Side-chain swaps in a minibinder against a bacterial ferredoxin

The target is a bacterial ferredoxin: MKRFEKHIFICENKRPPDDPKGCCSDKGSPEIKAKFKQRIKELGLKSEVRANTSGCLDACEFGVTVVVYPEQIWYGGVTLNDVEEILQSHIINNKPVERLFIKHPNFNKDAIKI

The starting binder is a 77-residue miniprotein: GMTLDDMVNMVRKEKDLYEAIDKAMATGPRLQGKFGPKFSPIMRKFHKNMPDSKKELEKQVEREFGSPETQKALASL

This is the structural model for those sequences.
């Protein structure tokens, strides 16, 4: 079985409308997921990279939240405009996009060095 | 919450092996997000030893998510 080089998980969290944390779906995660999948296909990366939703990542206050494996790098505040930078810098060139790192101690503490 | 049996059934219902792998793997970041980095090794093992069949995926799910500590965490999702 061919092993994929990277997995991208995009938070698809749905919370009650009045939850103060909000949810990644309301912050644009479906459009961000669609953009990742579109660009992965266009860049010819479908045999090497998977992008899918993860359900609730319990990090919506940092949303939209995206995590990339195997490095276990957690990005917050991700917008449509950031998708190409993540793909070009992190996915293709193995240089994570540090400006997007979630700083909270539950995240990025165990990230694998590239 | 989720049980180990719920995970195994989820994998069994998904026809496509890669979609089944994605769904099983997606549980890892859910645990890591809620409970912190102690669940990080599960995802490393999936990436290192990716299964090549649904049967092997089911065995890997049982192995990696089957500990009492992990089952308790799954129930809290």
């Amino acid at each position: 079985m061919k092993r994929f080089e990277k997995h991208i998980f995009i938070c698809e969290n749905k919370r009650p409308p009045d939850d103060p944390k909000g949810c990644c779906s309301d912050k644009g995660s479906p459009e961000i997921k669609a953009k990742f999948k579109q660009r992965i296909k266009e860049l010819g990366l479908k045999s090497e990279v998977r992008a899918n939703t993860s359900g609730c990542l319990d990090a919506c206050e940092f949303g939209v939240t995206v995590v990339v494996y195997p490095e276990q790098i957690w990005y917050g505040g991700v917008t449509l405009n950031d998708v190409e930078e993540i793909l070009q810098s992190h996915i293709i060139n193995n240089k994570p996009v540090e400006r997007l790192f979630i700083k909270h101690p539950n995240f990025n503490k165990d990230a694998i060095k590239i | 919450g989720m049980t180990l049996d719920d995970m195994v059934n989820m994998v069994r219902k998904e026809k496509d092996l890669y979609e089944a792998i994605d769904k099983a793997m997606a549980t890892g970041p859910r645990l890591q997000g809620k409970f912190g980095p102690k669940f990080s090794p599960i995802m490393r093992k999936f990436h290192k030893n990716m299964p090549d069949s649904k049967k092997e995926l089911e065995k890997q799910v049982e192995r990696e998510f089957g500990s009492p500590e992990t089952q308790k965490a799954l129930a809290s999702l």

Nothing here was measured in a laboratory: every structure and every outcome is a computed prediction.

The first design carries Y18N, and it ranks better than the starting binder. Y18, in the binder's second helix, lies against the target's F4. Asparagine keeps that contact, touches the target's R50 and forms a hydrogen bond with its R3. A small polar side chain may suit this arginine-flanked spot better than an aromatic ring does. The binder's D22 also gains a hydrogen bond to the target's H7. This design becomes the incumbent, the best so far and the basis for the next swap.

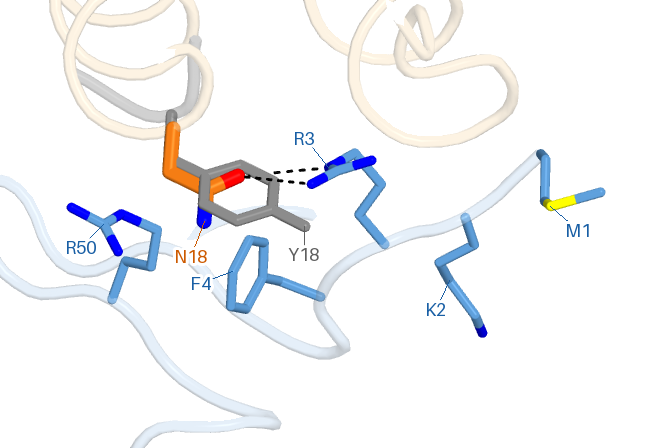
Y18N beside the target's M1, K2, R3, F4 and R50, with the old side chain in gray, the new one in orange and target residues in blue. Each close-up shows one of several predicted models, with close polar atoms joined by dashes; the description keeps to bonds found in a majority of the models.

With P51D, predicted binding is sharply reduced. P51 sits in a binder loop and only grazes the target's R3, yet the aspartate variant cannot be placed on the target with confidence. So slight a contact does not explain the loss. Proline restricts the backbone, and may be holding the loop in a useful shape.

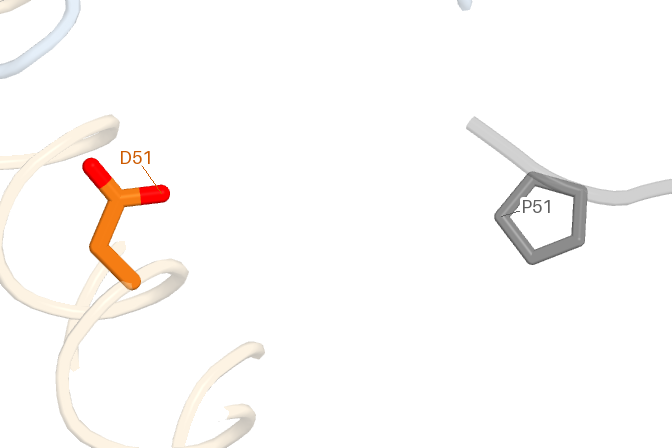
P51D laid onto the earlier design's pose, with no target residue close enough to draw.

The pair K45R/Q60L improves the modelled interface. These positions, in the binder's third and fourth helices, make no lasting contact with the target before or after. Elsewhere, the binder's L17 and R44 gain contacts with the target's R3 and I112, while a few others lapse, including the hydrogen bond from the binder's E19 to the target's N52. Any benefit is presumably indirect and cannot be assigned to either swap alone. Both join Y18N in the incumbent.

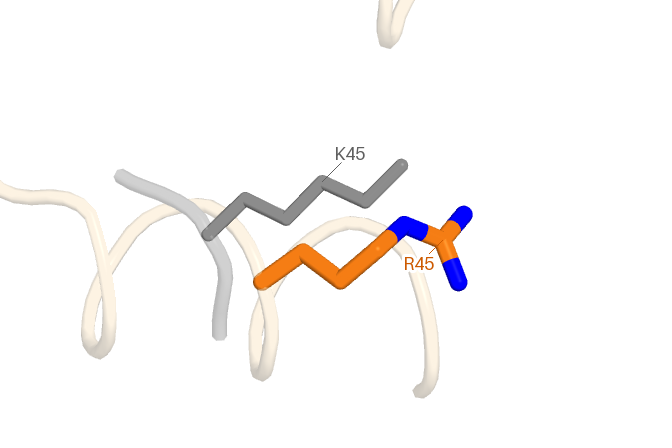
K45R, with no target residue close enough to draw.

S40L is expected to hurt. In the third helix, S40 bonds to the target's Q72 through both its backbone and its hydroxyl. Leucine keeps the backbone hydrogen bond but can only rest its side chain against Q72, and the binder's P29 loses touch with the target's L57 and V67. Either the missing hydroxyl or the added bulk could be responsible. Serine stays.

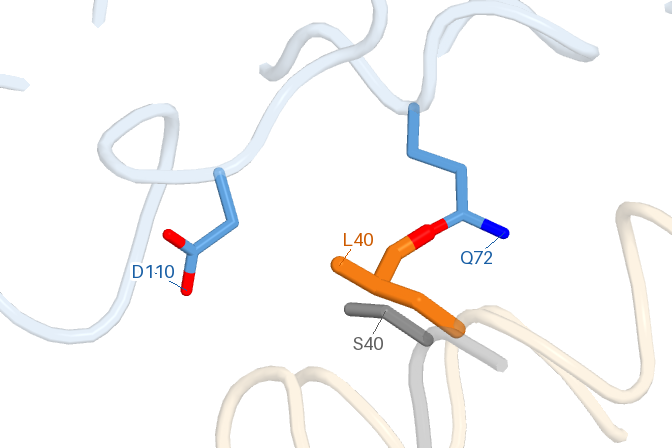
S40L beside the target's Q72 and D110.

Computed binding goes down with R30H. In the incumbent, this second-helix arginine lies against G55 in a target loop. Histidine keeps that contact and adds one with the target's C56, including a hydrogen bond to its backbone, while the binder's R44 loses the target's I112. The local contacts do not account for the decline, a reminder that an extra hydrogen bond need not make a better design.

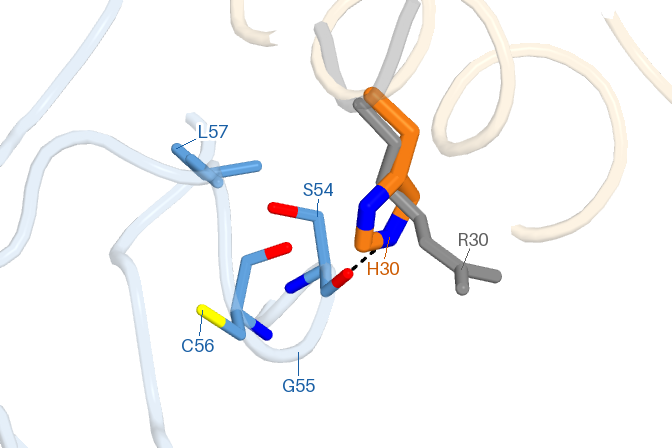
R30H beside the target's S54, G55, C56 and L57.

The design with P29A ranks better. P29 sits in the second helix against a largely hydrophobic target patch of F9, L57, V67, Y69 and W74, of which alanine touches only Y69. Meanwhile the binder's M25 gains the target's Y69 and its R30 regains S54, although L17 and N18 let go of the target's R3. Proline lacks the amide hydrogen needed for regular helical bonding, so alanine may let the helix settle more favorably despite its smaller footprint. P29A is carried into the incumbent.

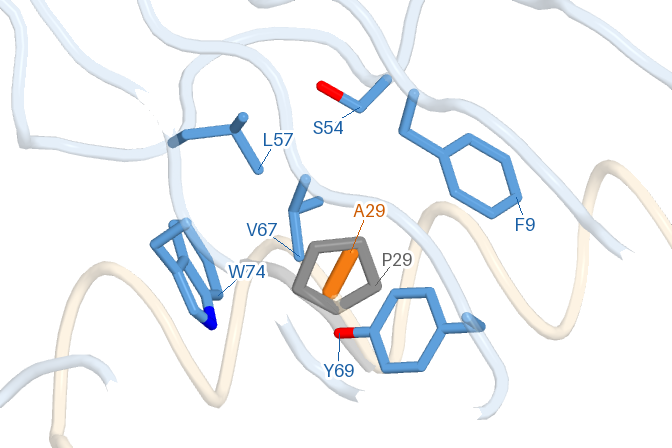
P29A beside the target's F9, S54, L57, V67, Y69 and W74.

M25Q/M50E makes the modelled interface deteriorate severely, leaving no reliable binding arrangement. In the incumbent, M25 of the second helix lies across the target's H7, F9 and Y69, and the loop residue M50 rests on the target's R3 and bonds to it through the backbone. Both swaps put polar groups in place of flexible, nonpolar methionine. Losing the hydrophobic cover on the target's rings is a plausible cause, but the pair does not separate the two effects.

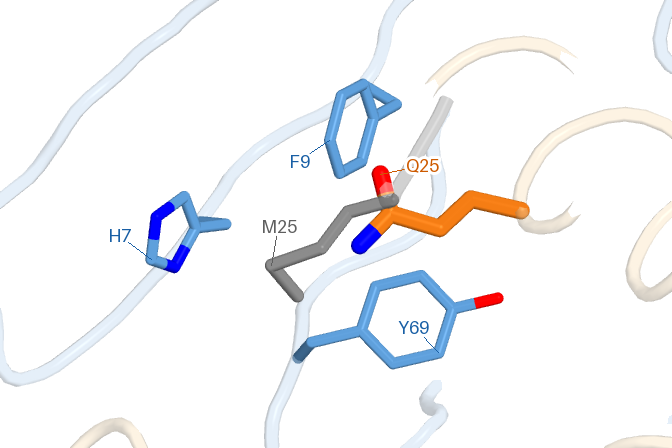
M25Q laid onto the earlier design's pose, beside the target's H7, F9 and Y69.

M43F ranks far worse than the incumbent. M43, in the third helix, leans on the target's Y69, and phenylalanine does the same, so the contacts alone offer no explanation. A rigid ring may fit poorly in a space that a slender methionine can bend to fill.

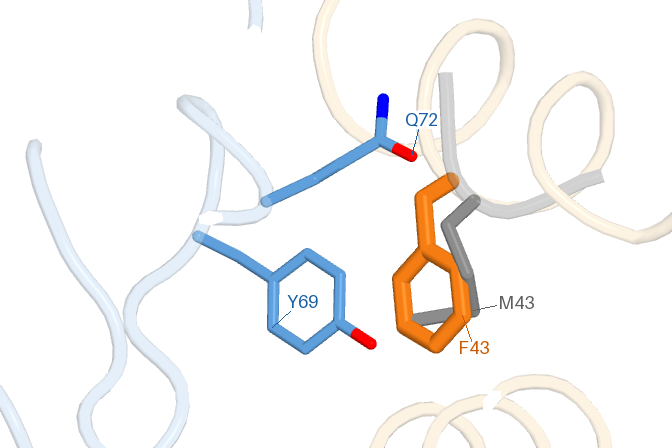
M43F beside the target's Y69 and Q72.

After I21N, predicted binding is essentially unchanged. Isoleucine and asparagine alike only brush the target's H7 from the second helix, which suggests that this position contributes little directly. The binder's M50 picks up contacts with the target's F4 and H7 without evident benefit, and the incumbent keeps its isoleucine.

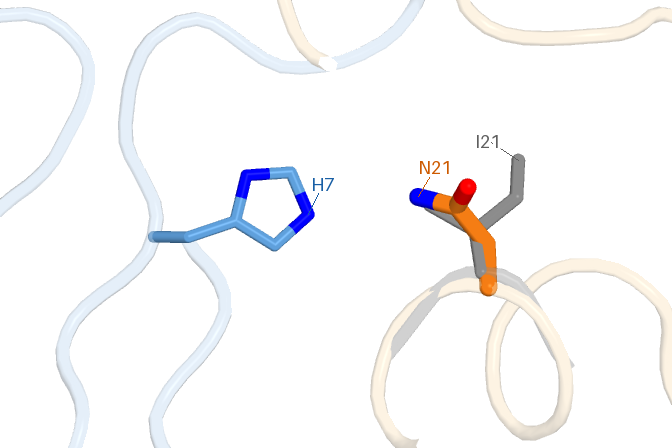
I21N beside the target's H7.

Computed binding falls steeply with D22Y/A26L. D22, in the second helix, forms a salt bridge with the target's R50 and a hydrogen bond with its N52. Tyrosine still touches both but makes neither bond. One turn along, leucine meets the same target residues as A26, F9 and S54, with much more bulk. Lost charge pairing, crowding or both could explain the result.

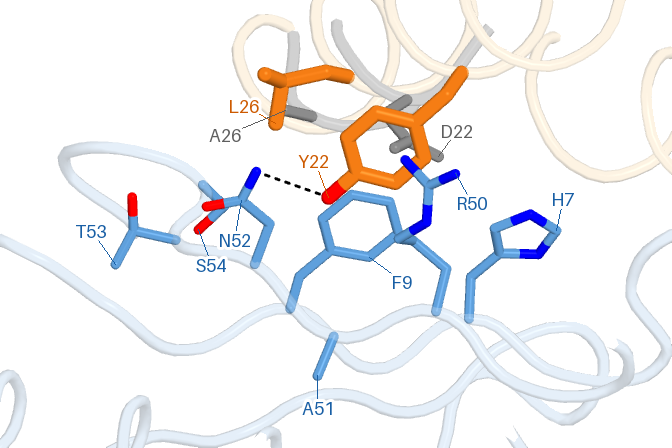
D22Y/A26L beside target residues including H7, F9, R50, N52 and S54.

R30Q/S40A ranks about level with the incumbent and is not adopted. Glutamine rests on the target's S54 as arginine does, so a positive charge seems unnecessary at binder position 30. Alanine at 40 gives up the side-chain hydrogen bond to the target's Q72, keeps the backbone one and touches the target's D110. Unless the two swaps offset each other, the hydroxyl is dispensable, which points to bulk as the trouble with S40L.

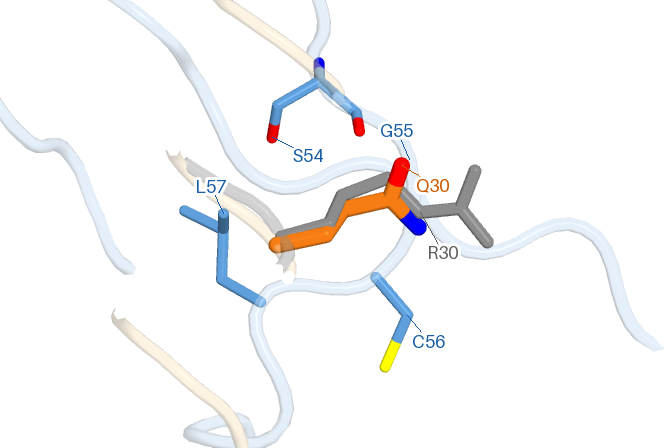
R30Q beside the target's S54, G55, C56 and L57.

E19K/M25K is expected to hurt badly, and the variant has no dependable placement on the target. The binder's E19 forms a salt bridge with the target's R50, so lysine replaces an attraction with a likely repulsion. M25K brings a charge to the target's H7, F9 and Y69. Either could be damaging. Both designs that make position 25 polar fare very poorly, though each includes another swap.

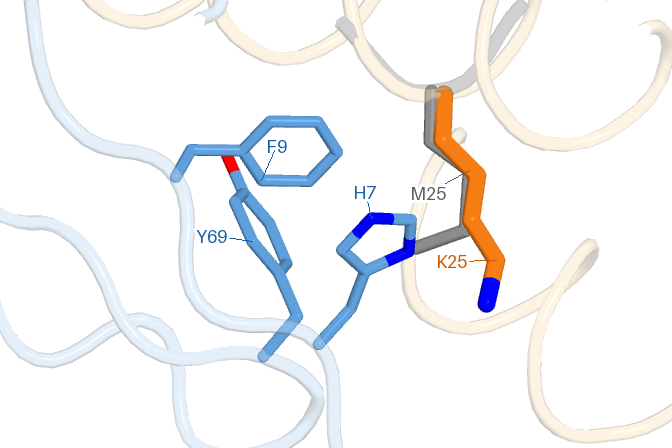
M25K laid onto the earlier design's pose, beside the target's H7, F9 and Y69.

Predicted binding holds about steady with S40A/M50I, and the incumbent stands. Alanine again keeps the backbone hydrogen bond to the target's Q72 and touches its D110, supporting the idea that a small residue is enough. Isoleucine at binder position 50 stays against the target's R3 but loses the backbone bond to it. This loop position appears to accept another hydrophobic side chain.

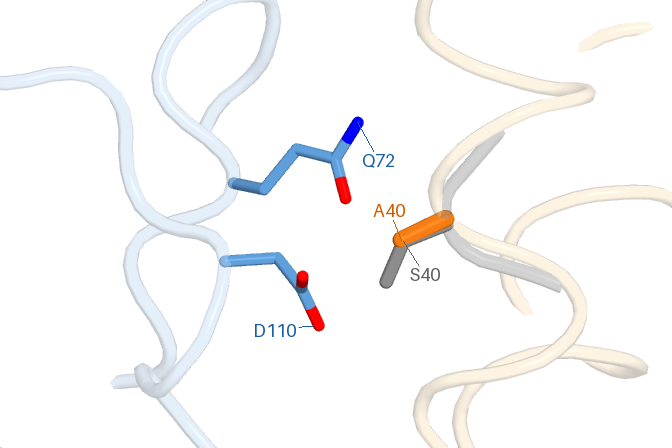
S40A beside the target's Q72 and D110.

With M43I, the modelled interface deteriorates greatly. Isoleucine still touches the target's Y69, but the binder's M25 loses that tyrosine and its P37 loses the target's N106. Both a branched side chain and an aromatic one thus rank far below methionine here. Hydrophobicity alone is apparently insufficient, and the long, unbranched shape may be what fits.

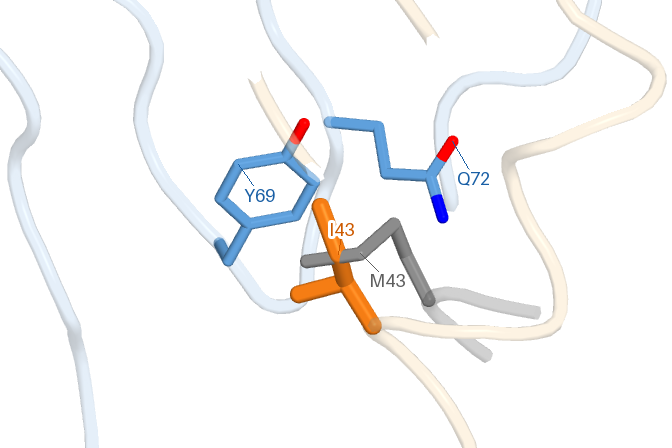
M43I beside the target's Y69 and Q72.

K34N/R44H leaves computed binding about where it was, and neither swap is kept. At binder position 34, in the second helix, asparagine retains lysine's contact with the target's D58 and adds a hydrogen bond to the backbone of its C56. At 44, in the third helix, histidine trades arginine's hydrogen bond to the target's D110 backbone for one to Q72, while staying against I112. These sites seem to allow alternative polar contacts.

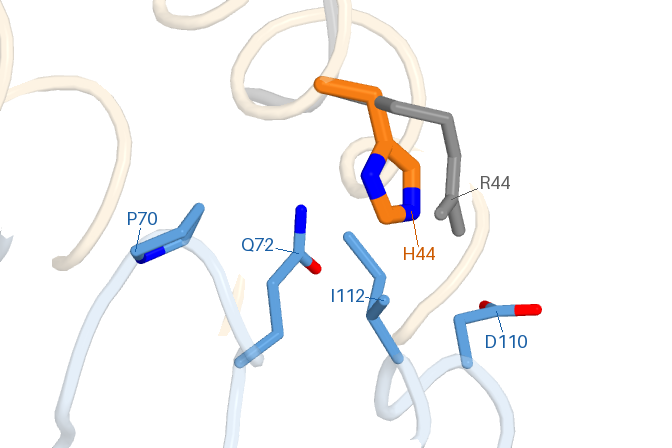
R44H beside the target's P70, Q72, D110 and I112.

K34A also ranks about the same as the incumbent. The lysine lies against the target's D58 without forming a salt bridge, and alanine scarcely reaches the target's L57 and D58. Removing most of the side chain costs little, so that contact probably carries little weight. The incumbent is retained.

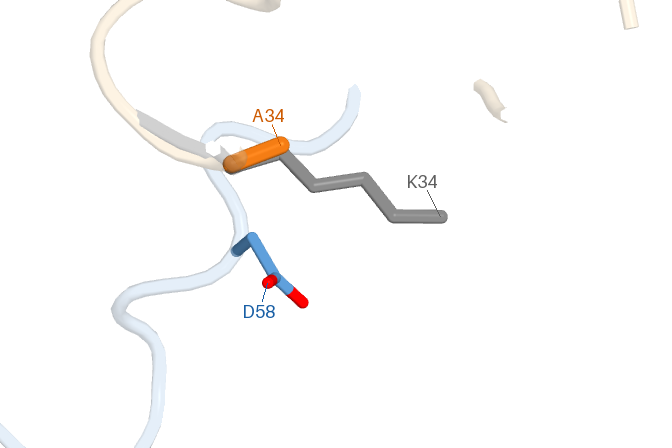
K34A beside the target's D58.

The best design overall is Y18N/P29A/K45R/Q60L, which ranks far better than the start and has a confidently predicted interface: GMTLDDMVNMVRKEKDLNEAIDKAMATGARLQGKFGPKFSPIMRRFHKNMPDSKKELEKLVEREFGSPETQKALASL

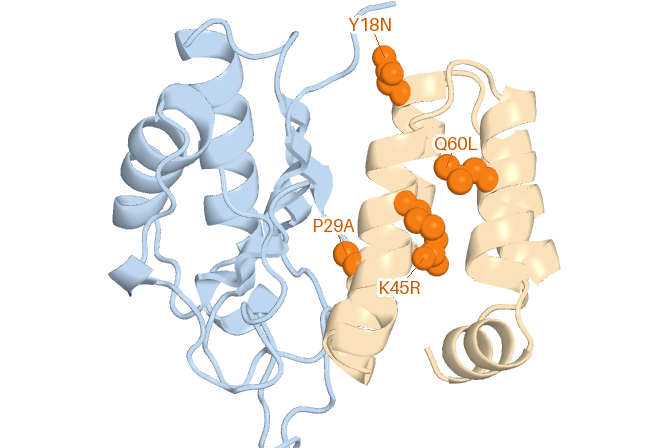
The final complex, with the target in pale blue, the binder in pale orange and the side chains that differ from the start as orange spheres.

The predictions favor a binder that covers the target's H7, F9 and Y69 with flexible, nonpolar side chains. Methionine at binder position 43 has the clearest support, and methionine at 25 is backed by paired swaps. Beside this patch, they favor acidic E19 and D22 facing the target's R50, with D22 also bonding to N52, and a small A26, although this evidence too comes from pairs. The binder's Q32 bonds to the target's Y69 and Q72, and its D52 pairs with R3, but neither was varied.

On the binder, asparagine is preferred to tyrosine at 18, alanine to proline at 29, and proline to aspartate at 51. Position 40 suits a small residue whose backbone bonds to the target's Q72. K45R and Q60L are favored together, away from the interface, while positions 21, 34, 44 and 50 show some latitude. The predictions argue against a ring or branch at 43, leucine at 40 and histidine at 30, and more tentatively against polarity at 25, bulk at 26 and the loss of either acid facing the target's R50.